Mutating an antibody Fv against a bacterial Smr domain-containing protein

A loop tyrosine was the most distinctive residue of the site on this bacterial Smr domain-containing protein, with both the heavy chain (HC) and the light chain (LC) of the starting Fv gathered around it. All structures and binding outcomes here were predictions from modelled complexes, and none was measured.

Target sequence: MKYKLPELDLHGIYHIEVPAKVNKFLEDNQDNLPVLIITGNSNRMITIVKETVKSKGLEMNVKSHYNLGSFVIS

Starting Fv: VH: QVQLQESGPGLVKPSQTLSLTCTVSGGSIDSFAISWSWIRQPPGKGLEWIGVIVLLGQTFYSPSLKSRVSISWDTSKNQFSLKLSSVTPADTAVYYCARAENEGNSAWLDYWGQGTMVTVSS VL: QSALTQPPSVSGTPGQSVTISCAGANNDFKNMDYVSWYQQLPGTAPKLMIYKASKRPSGIPDRFSGSKSGNTASLTISGLQAEDEADYYCASIDSSDDSVFGTGTKLTVL

Numbering ran sequentially along each chain, not by an antibody scheme. Binder residues are marked HC or LC, and unmarked residues belong to the target.

At the start, Tyr66 lay against HC Asn102, HC Asn105 and HC Ala107 of CDR-H3, and against LC Ile93 and LC Asp97 of CDR-L3. CDR-H2 covered the neighbouring His65, the strand residues Asn61, Val62 and Phe71, and the helix residues Ile46 and Lys50. CDR-H1 met Asn41 and Asn43. Each mutant was made from, and compared with, the best design so far, called the parent.

1. Following HC Q58S, the binder was predicted to bind the target less tightly. In CDR-H2, HC Gln58 had rested against Asn61 and hydrogen-bonded to the backbone of Val62. Serine was probably too short to reach that strand, although the mutant could not be placed reliably enough to check. The parent was kept.

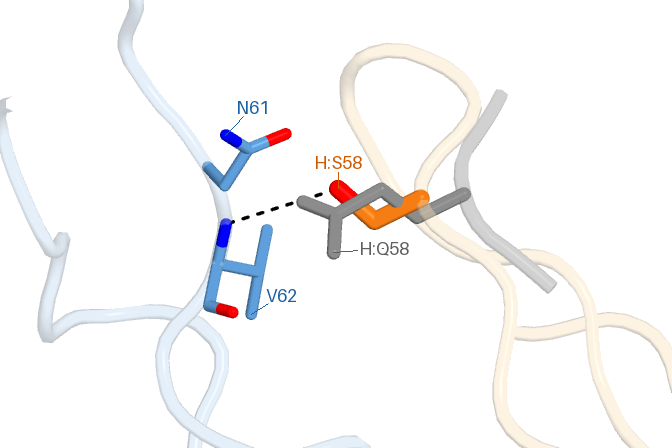
HC Q58S, with the old side chain in gray, the new one in orange, and target Asn61 and Val62 in blue. The close-ups each come from a single predicted structure, whose polar contacts are dashed; only those that persist from model to model count as bonds in the text.

2. Once HC E103L + LC I93L were in the sequence, predicted affinity was lower. HC Glu103 had made no steady target contact, whereas LC Ile93 had leaned on Tyr66. The mutant gave no dependable pose. Replacing a CDR-H3 charge with a hydrophobic group, or shifting the side-chain branch beside the tyrosine, could each have been responsible. Both mutations were dropped.

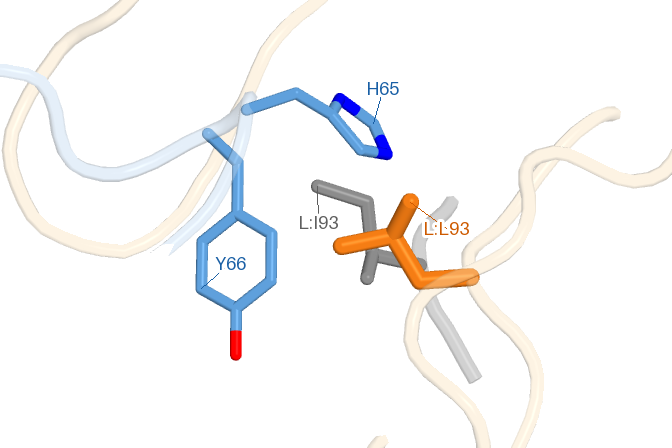
LC I93L beside target His65 and Tyr66.

3. As long as HC L55I + L56I were included, the binder was expected to underperform the parent. HC Leu55 had lain against Ile46, but HC Ile55 only grazed Asn43. HC Leu56 had met Lys50 and Phe71, while HC Ile56 kept Phe71 and exchanged Lys50 for Asn61 and Val62. The paired β-branched residues seemed to loosen the hold of CDR-H2 on the helix, and the parent stayed.

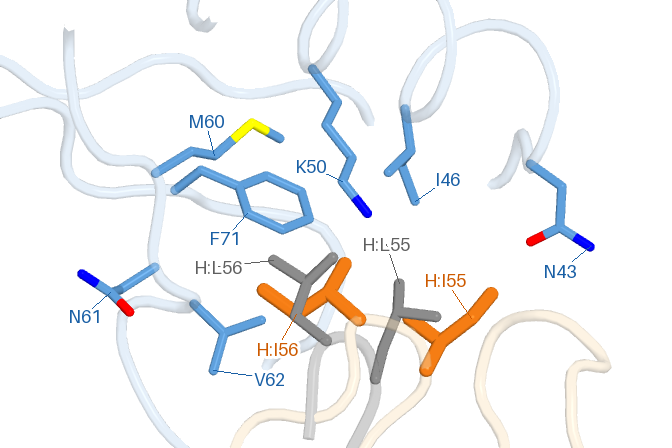
HC L55I + L56I among target Asn43, Ile46, Lys50, Asn61, Val62 and Phe71.

4. With HC N102G, the modelled binder held the target less firmly. HC Asn102 had sat against Tyr66 and Leu68, and the mutant's placement was uncertain. Glycine removed the side chain and would also have made CDR-H3 more flexible, so lost packing and a looser loop were both plausible causes. The asparagine was retained.

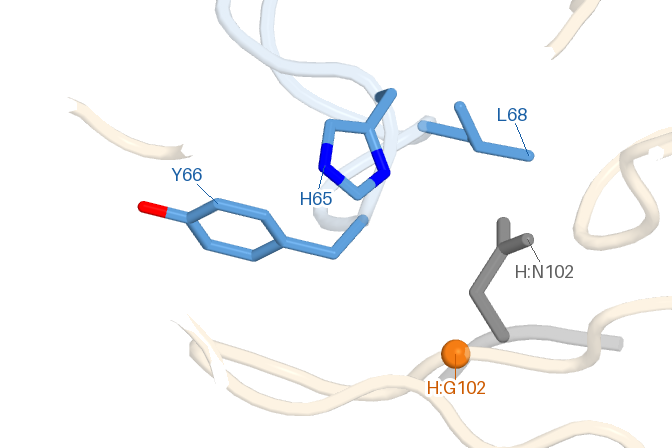
HC N102G near target His65, Tyr66 and Leu68.

5. In the computed complex, the HC G104S + LC I93L mutant bound less favorably than the parent. HC Gly104 had only brushed Tyr66 and Asn67, and LC Ile93 had contacted Tyr66. No trustworthy pose emerged, and the mutant was set aside. LC Leu93 had now appeared in two losing mutants, but never alone, so its share of the loss remained unknown.

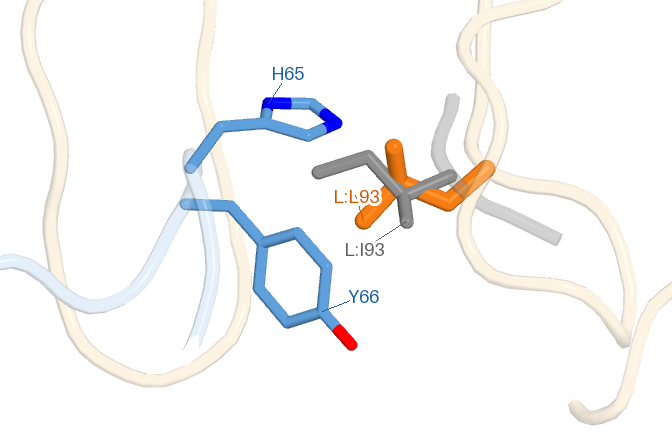
LC I93L with target His65 and Tyr66.

6. Following HC F32Y + S35K + G104A, binding was predicted to be less tight. HC Phe32 had covered Asn41 and Asn43. HC Ser35 had been in marginal contact with His65 and Leu68, as had HC Gly104 with Tyr66 and Asn67. A long, charged lysine may have fitted poorly in place of a small serine, but without a reliable structure no single mutation could be blamed. None was kept.

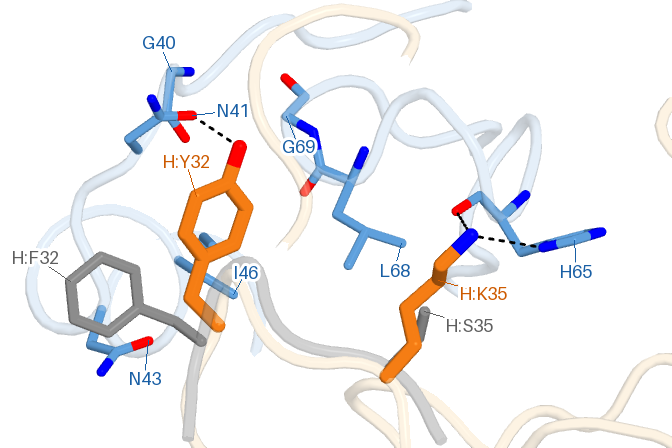
HC F32Y + S35K near target Asn41, Asn43, His65 and Leu68.

7. Once HC I34M + F60E were in place, predicted affinity was far lower. HC Ile34 had scarcely reached Leu68, while the ring of HC Phe60 had spread across Val62, Ser64 and His65. Trading that aromatic surface for a carboxylate, which is costly to bury, seemed the likelier cause. The mutant had no clear binding geometry to confirm this, and the parent stood.

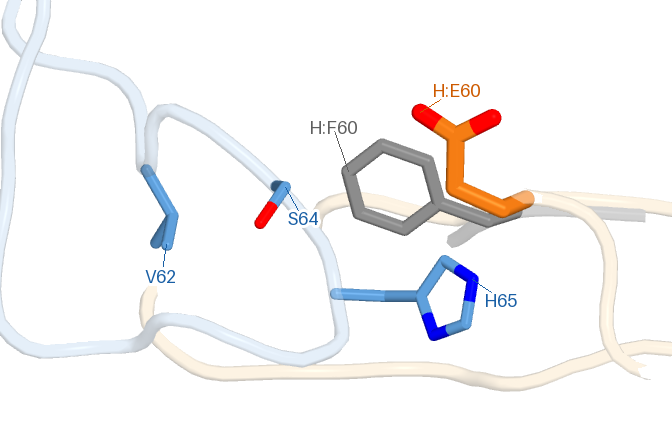
HC F60E beside target Val62, Ser64 and His65.

8. As long as it carried HC Q58I + LC D97S, the binder was expected to fall far short of the parent. Isoleucine could not supply the hydrogen bond from HC Gln58 to the Val62 backbone. LC Asp97 had both touched and hydrogen-bonded to Tyr66, while its backbone bonded to His65, and serine offered less reach and no charge. Polar anchors on both chains may have weakened together, though the new contacts could not be established. The pair was discarded.

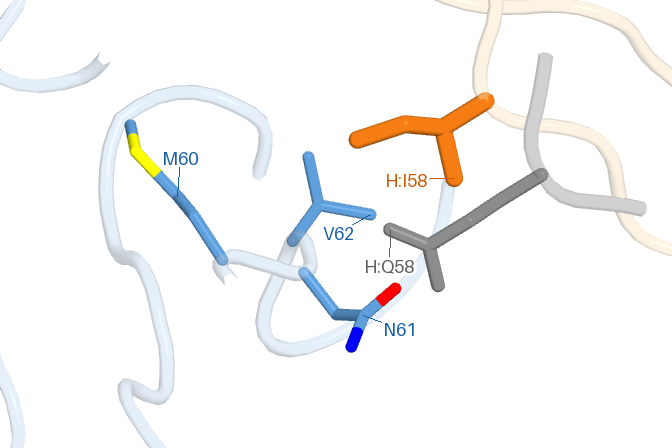
HC Q58I alongside target Met60, Asn61 and Val62.

9. With HC L56F + HC N105D + LC I93V, the modelled binder held the target far more firmly. HC Phe56 met Lys50 and Phe71 as the leucine had, now with a broader, aromatic surface. HC Asp105 preserved the Tyr66 contact and the hydrogen bond to Asn67, and added a salt bridge to Lys63. The smaller LC Val93 still reached Tyr66. Elsewhere, HC Phe32 exchanged Asn41 for Ile46, HC Leu55 lost Ile46, and HC Phe60 lost Ser64. The ring and the new charge were plausible contributors, but none of the mutations was tested alone. This mutant became the parent.

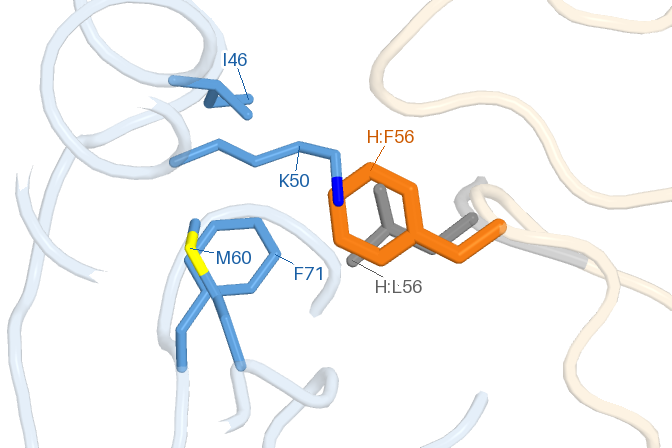
HC L56F among target Ile46, Lys50, Met60 and Phe71.

10. In the modelled complex, the HC F32A + L55I mutant bound more favorably than the parent. HC Phe32 had lain on Asn43 and Ile46. HC Ala32 gave up Ile46 but stayed against Asn43 and hydrogen-bonded to it through its own backbone, perhaps because the loop could approach more closely. HC Leu55 had been left without a steady partner, whereas HC Ile55 reached Phe71. HC L55I had also been part of the unsuccessful mutant 3, so its value may have depended on its neighbours. Both mutations were carried forward.

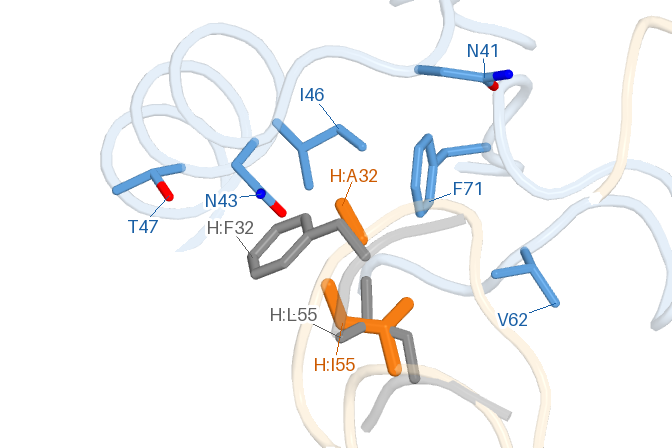
HC F32A + L55I near target Asn41, Asn43, Ile46 and Phe71.

11. Following HC A33R + D105N, the binder was predicted to bind less tightly. HC Arg33 contacted Asn41, as the alanine had. HC Asn105 kept the hydrogen bond to Asn67 but lacked the aspartate's packing against Tyr66. HC Val54 gained His65 and HC Phe60 regained Ser64, without rescuing the mutant. Crowding in CDR-H1 or loss of the negative charge near Lys63 might have mattered, although the salt bridge was no longer evident in this parent. Neither mutation was adopted.

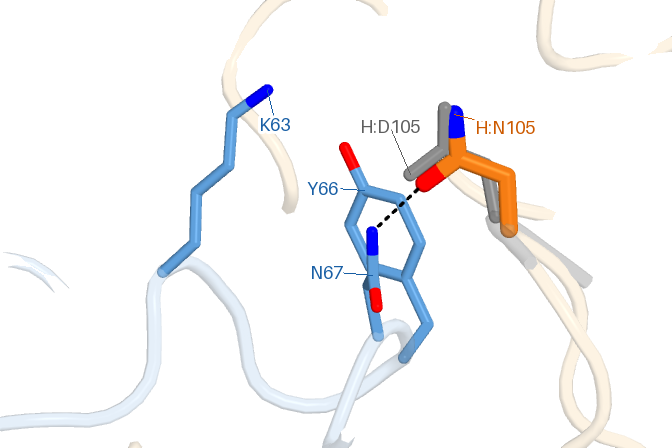
HC D105N with target Lys63, Tyr66 and Asn67.

12. Once HC A33V + HC V52T + LC S99A were in the sequence, computed affinity was far lower. Each position kept its partner: HC Val33 met Asn41, HC Thr52 met His65, and LC Ala99 remained at the fringe of His65. HC Trp49 and HC Val54 even gained His65, and HC Phe60 gained Ser64, so the contacts did not explain the drop. Extra bulk by Asn41 or an unsatisfied hydroxyl by His65 were possibilities. The parent was unchanged.

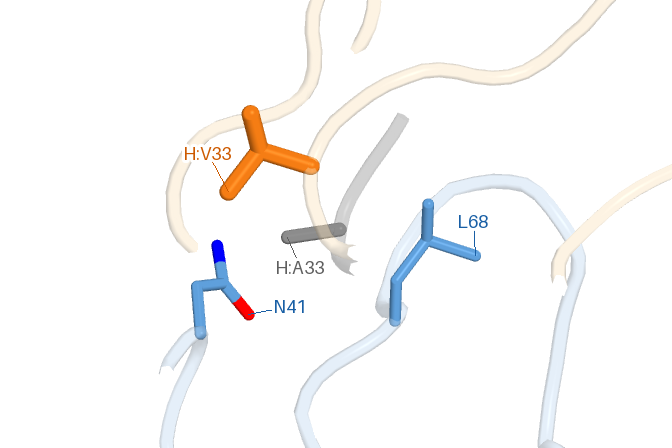
HC A33V beside target Asn41 and Leu68.

13. As long as HC S31E was included, the binder was expected to track the parent closely. Serine and glutamate alike only skimmed Asn43, which suggested that this CDR-H1 side chain faced mostly solvent, where added length and charge mattered little. The serine was kept.

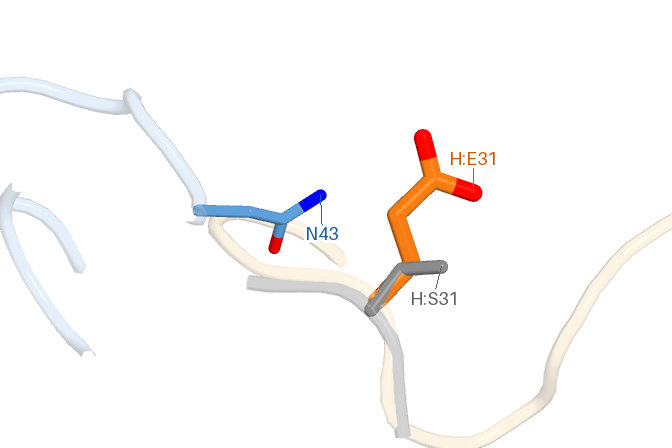
HC S31E near target Asn43.

14. With HC A33V alone, the modelled binder held the target less firmly. Valine touched Asn41 just as alanine had, and HC Val54 gained His65, so no lost contact accounted for the result. A β-branched side chain may have crowded this spot or strained CDR-H1. The loss was smaller than in mutant 12, hinting that the other mutations there had added to it. The parent was retained.

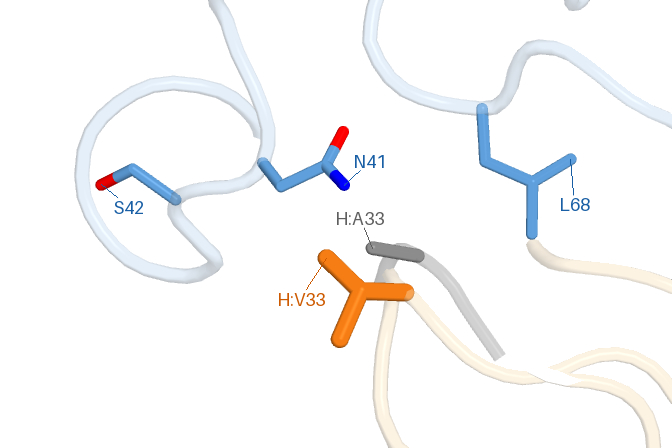
HC A33V with target Asn41, Ser42 and Leu68.

15. In the computed complex, the HC A33G mutant bound more favorably than the parent. HC Ala33 had pressed on Asn41, while HC Gly33 made only glancing contact with Asn41 and Leu68, and the adjacent HC Ala32 now settled against Asn41. Removing the methyl group probably gave the loop room or freedom to fit better. HC Val54 also gained His65, but it had done so in losing mutants too. The glycine was carried forward.

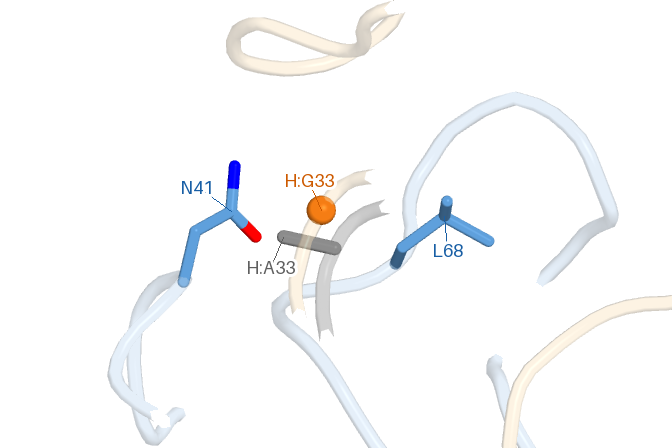
HC A33G beside target Asn41 and Leu68.

16. Following HC G33S + LC S99T, the binder was predicted to bind less tightly. HC Ser33 pressed on Asn41, while LC Thr99, like the serine before it, hardly reached His65. HC Ala32 lost Asn41, HC Ile55 lost Phe71, and HC Ser106 lost its backbone-to-backbone hydrogen bond with Tyr66. This fitted the idea that a side chain at HC position 33 disturbed the fit, although the LC mutation could not be excluded. Both were rejected.

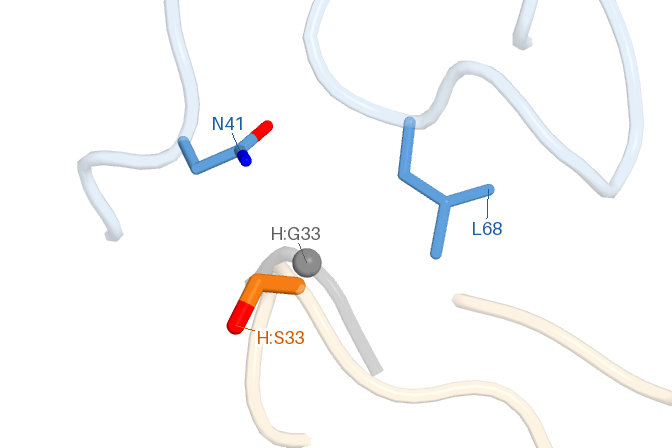
HC G33S near target Asn41 and Leu68.

The best design overall was mutant 15, which carried HC F32A + A33G + L55I + L56F + N105D together with LC I93V. It was predicted to bind far better than the starting Fv, and its interface was modelled with confidence.

Final Fv: VH: QVQLQESGPGLVKPSQTLSLTCTVSGGSIDSAGISWSWIRQPPGKGLEWIGVIVIFGQTFYSPSLKSRVSISWDTSKNQFSLKLSSVTPADTAVYYCARAENEGDSAWLDYWGQGTMVTVSS VL: QSALTQPPSVSGTPGQSVTISCAGANNDFKNMDYVSWYQQLPGTAPKLMIYKASKRPSGIPDRFSGSKSGNTASLTISGLQAEDEADYYCASVDSSDDSVFGTGTKLTVL

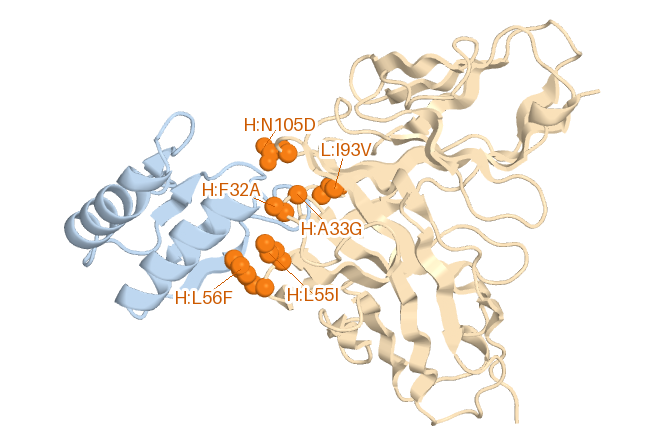
The whole final complex, with the target in pale blue, the binder in pale orange, and side chains that differ from the start as orange spheres.

Taken together, the predictions favored a binder that enclosed Tyr66 with both chains. HC Asp105, HC Ala107 and LC Val93 lay against it, LC Asp97 and LC Lys30 hydrogen-bonded to it, and HC Ser106 paired with its backbone. Polar side chains with enough reach suited the surrounding groups: HC Asn102 bonded to Asn41 and the backbone of Tyr66 and Leu68, HC Asp105 to Asn67, and HC Gln58 to the backbone of Val62.

Elsewhere in CDR-H2, the predictions favored hydrophobic and aromatic side chains. HC Phe56 sat among Ile46, Lys50, Met60 and Phe71, HC Ile55 adjoined Phe71, and HC Val52, HC Val54 and HC Phe60 surrounded His65. Facing Asn41 and Asn43, they favored small residues, with alanine at HC position 32 and glycine at HC position 33, while HC position 31 tolerated glutamate.

The clearest things to avoid, each predicted from a single mutation, were shortening HC Gln58, removing the side chain of HC Asn102, and adding bulk at HC position 33. Glutamate at HC position 60, threonine at HC position 52 and serine at LC position 97 accompanied the largest predicted losses, though only in combination with other mutations.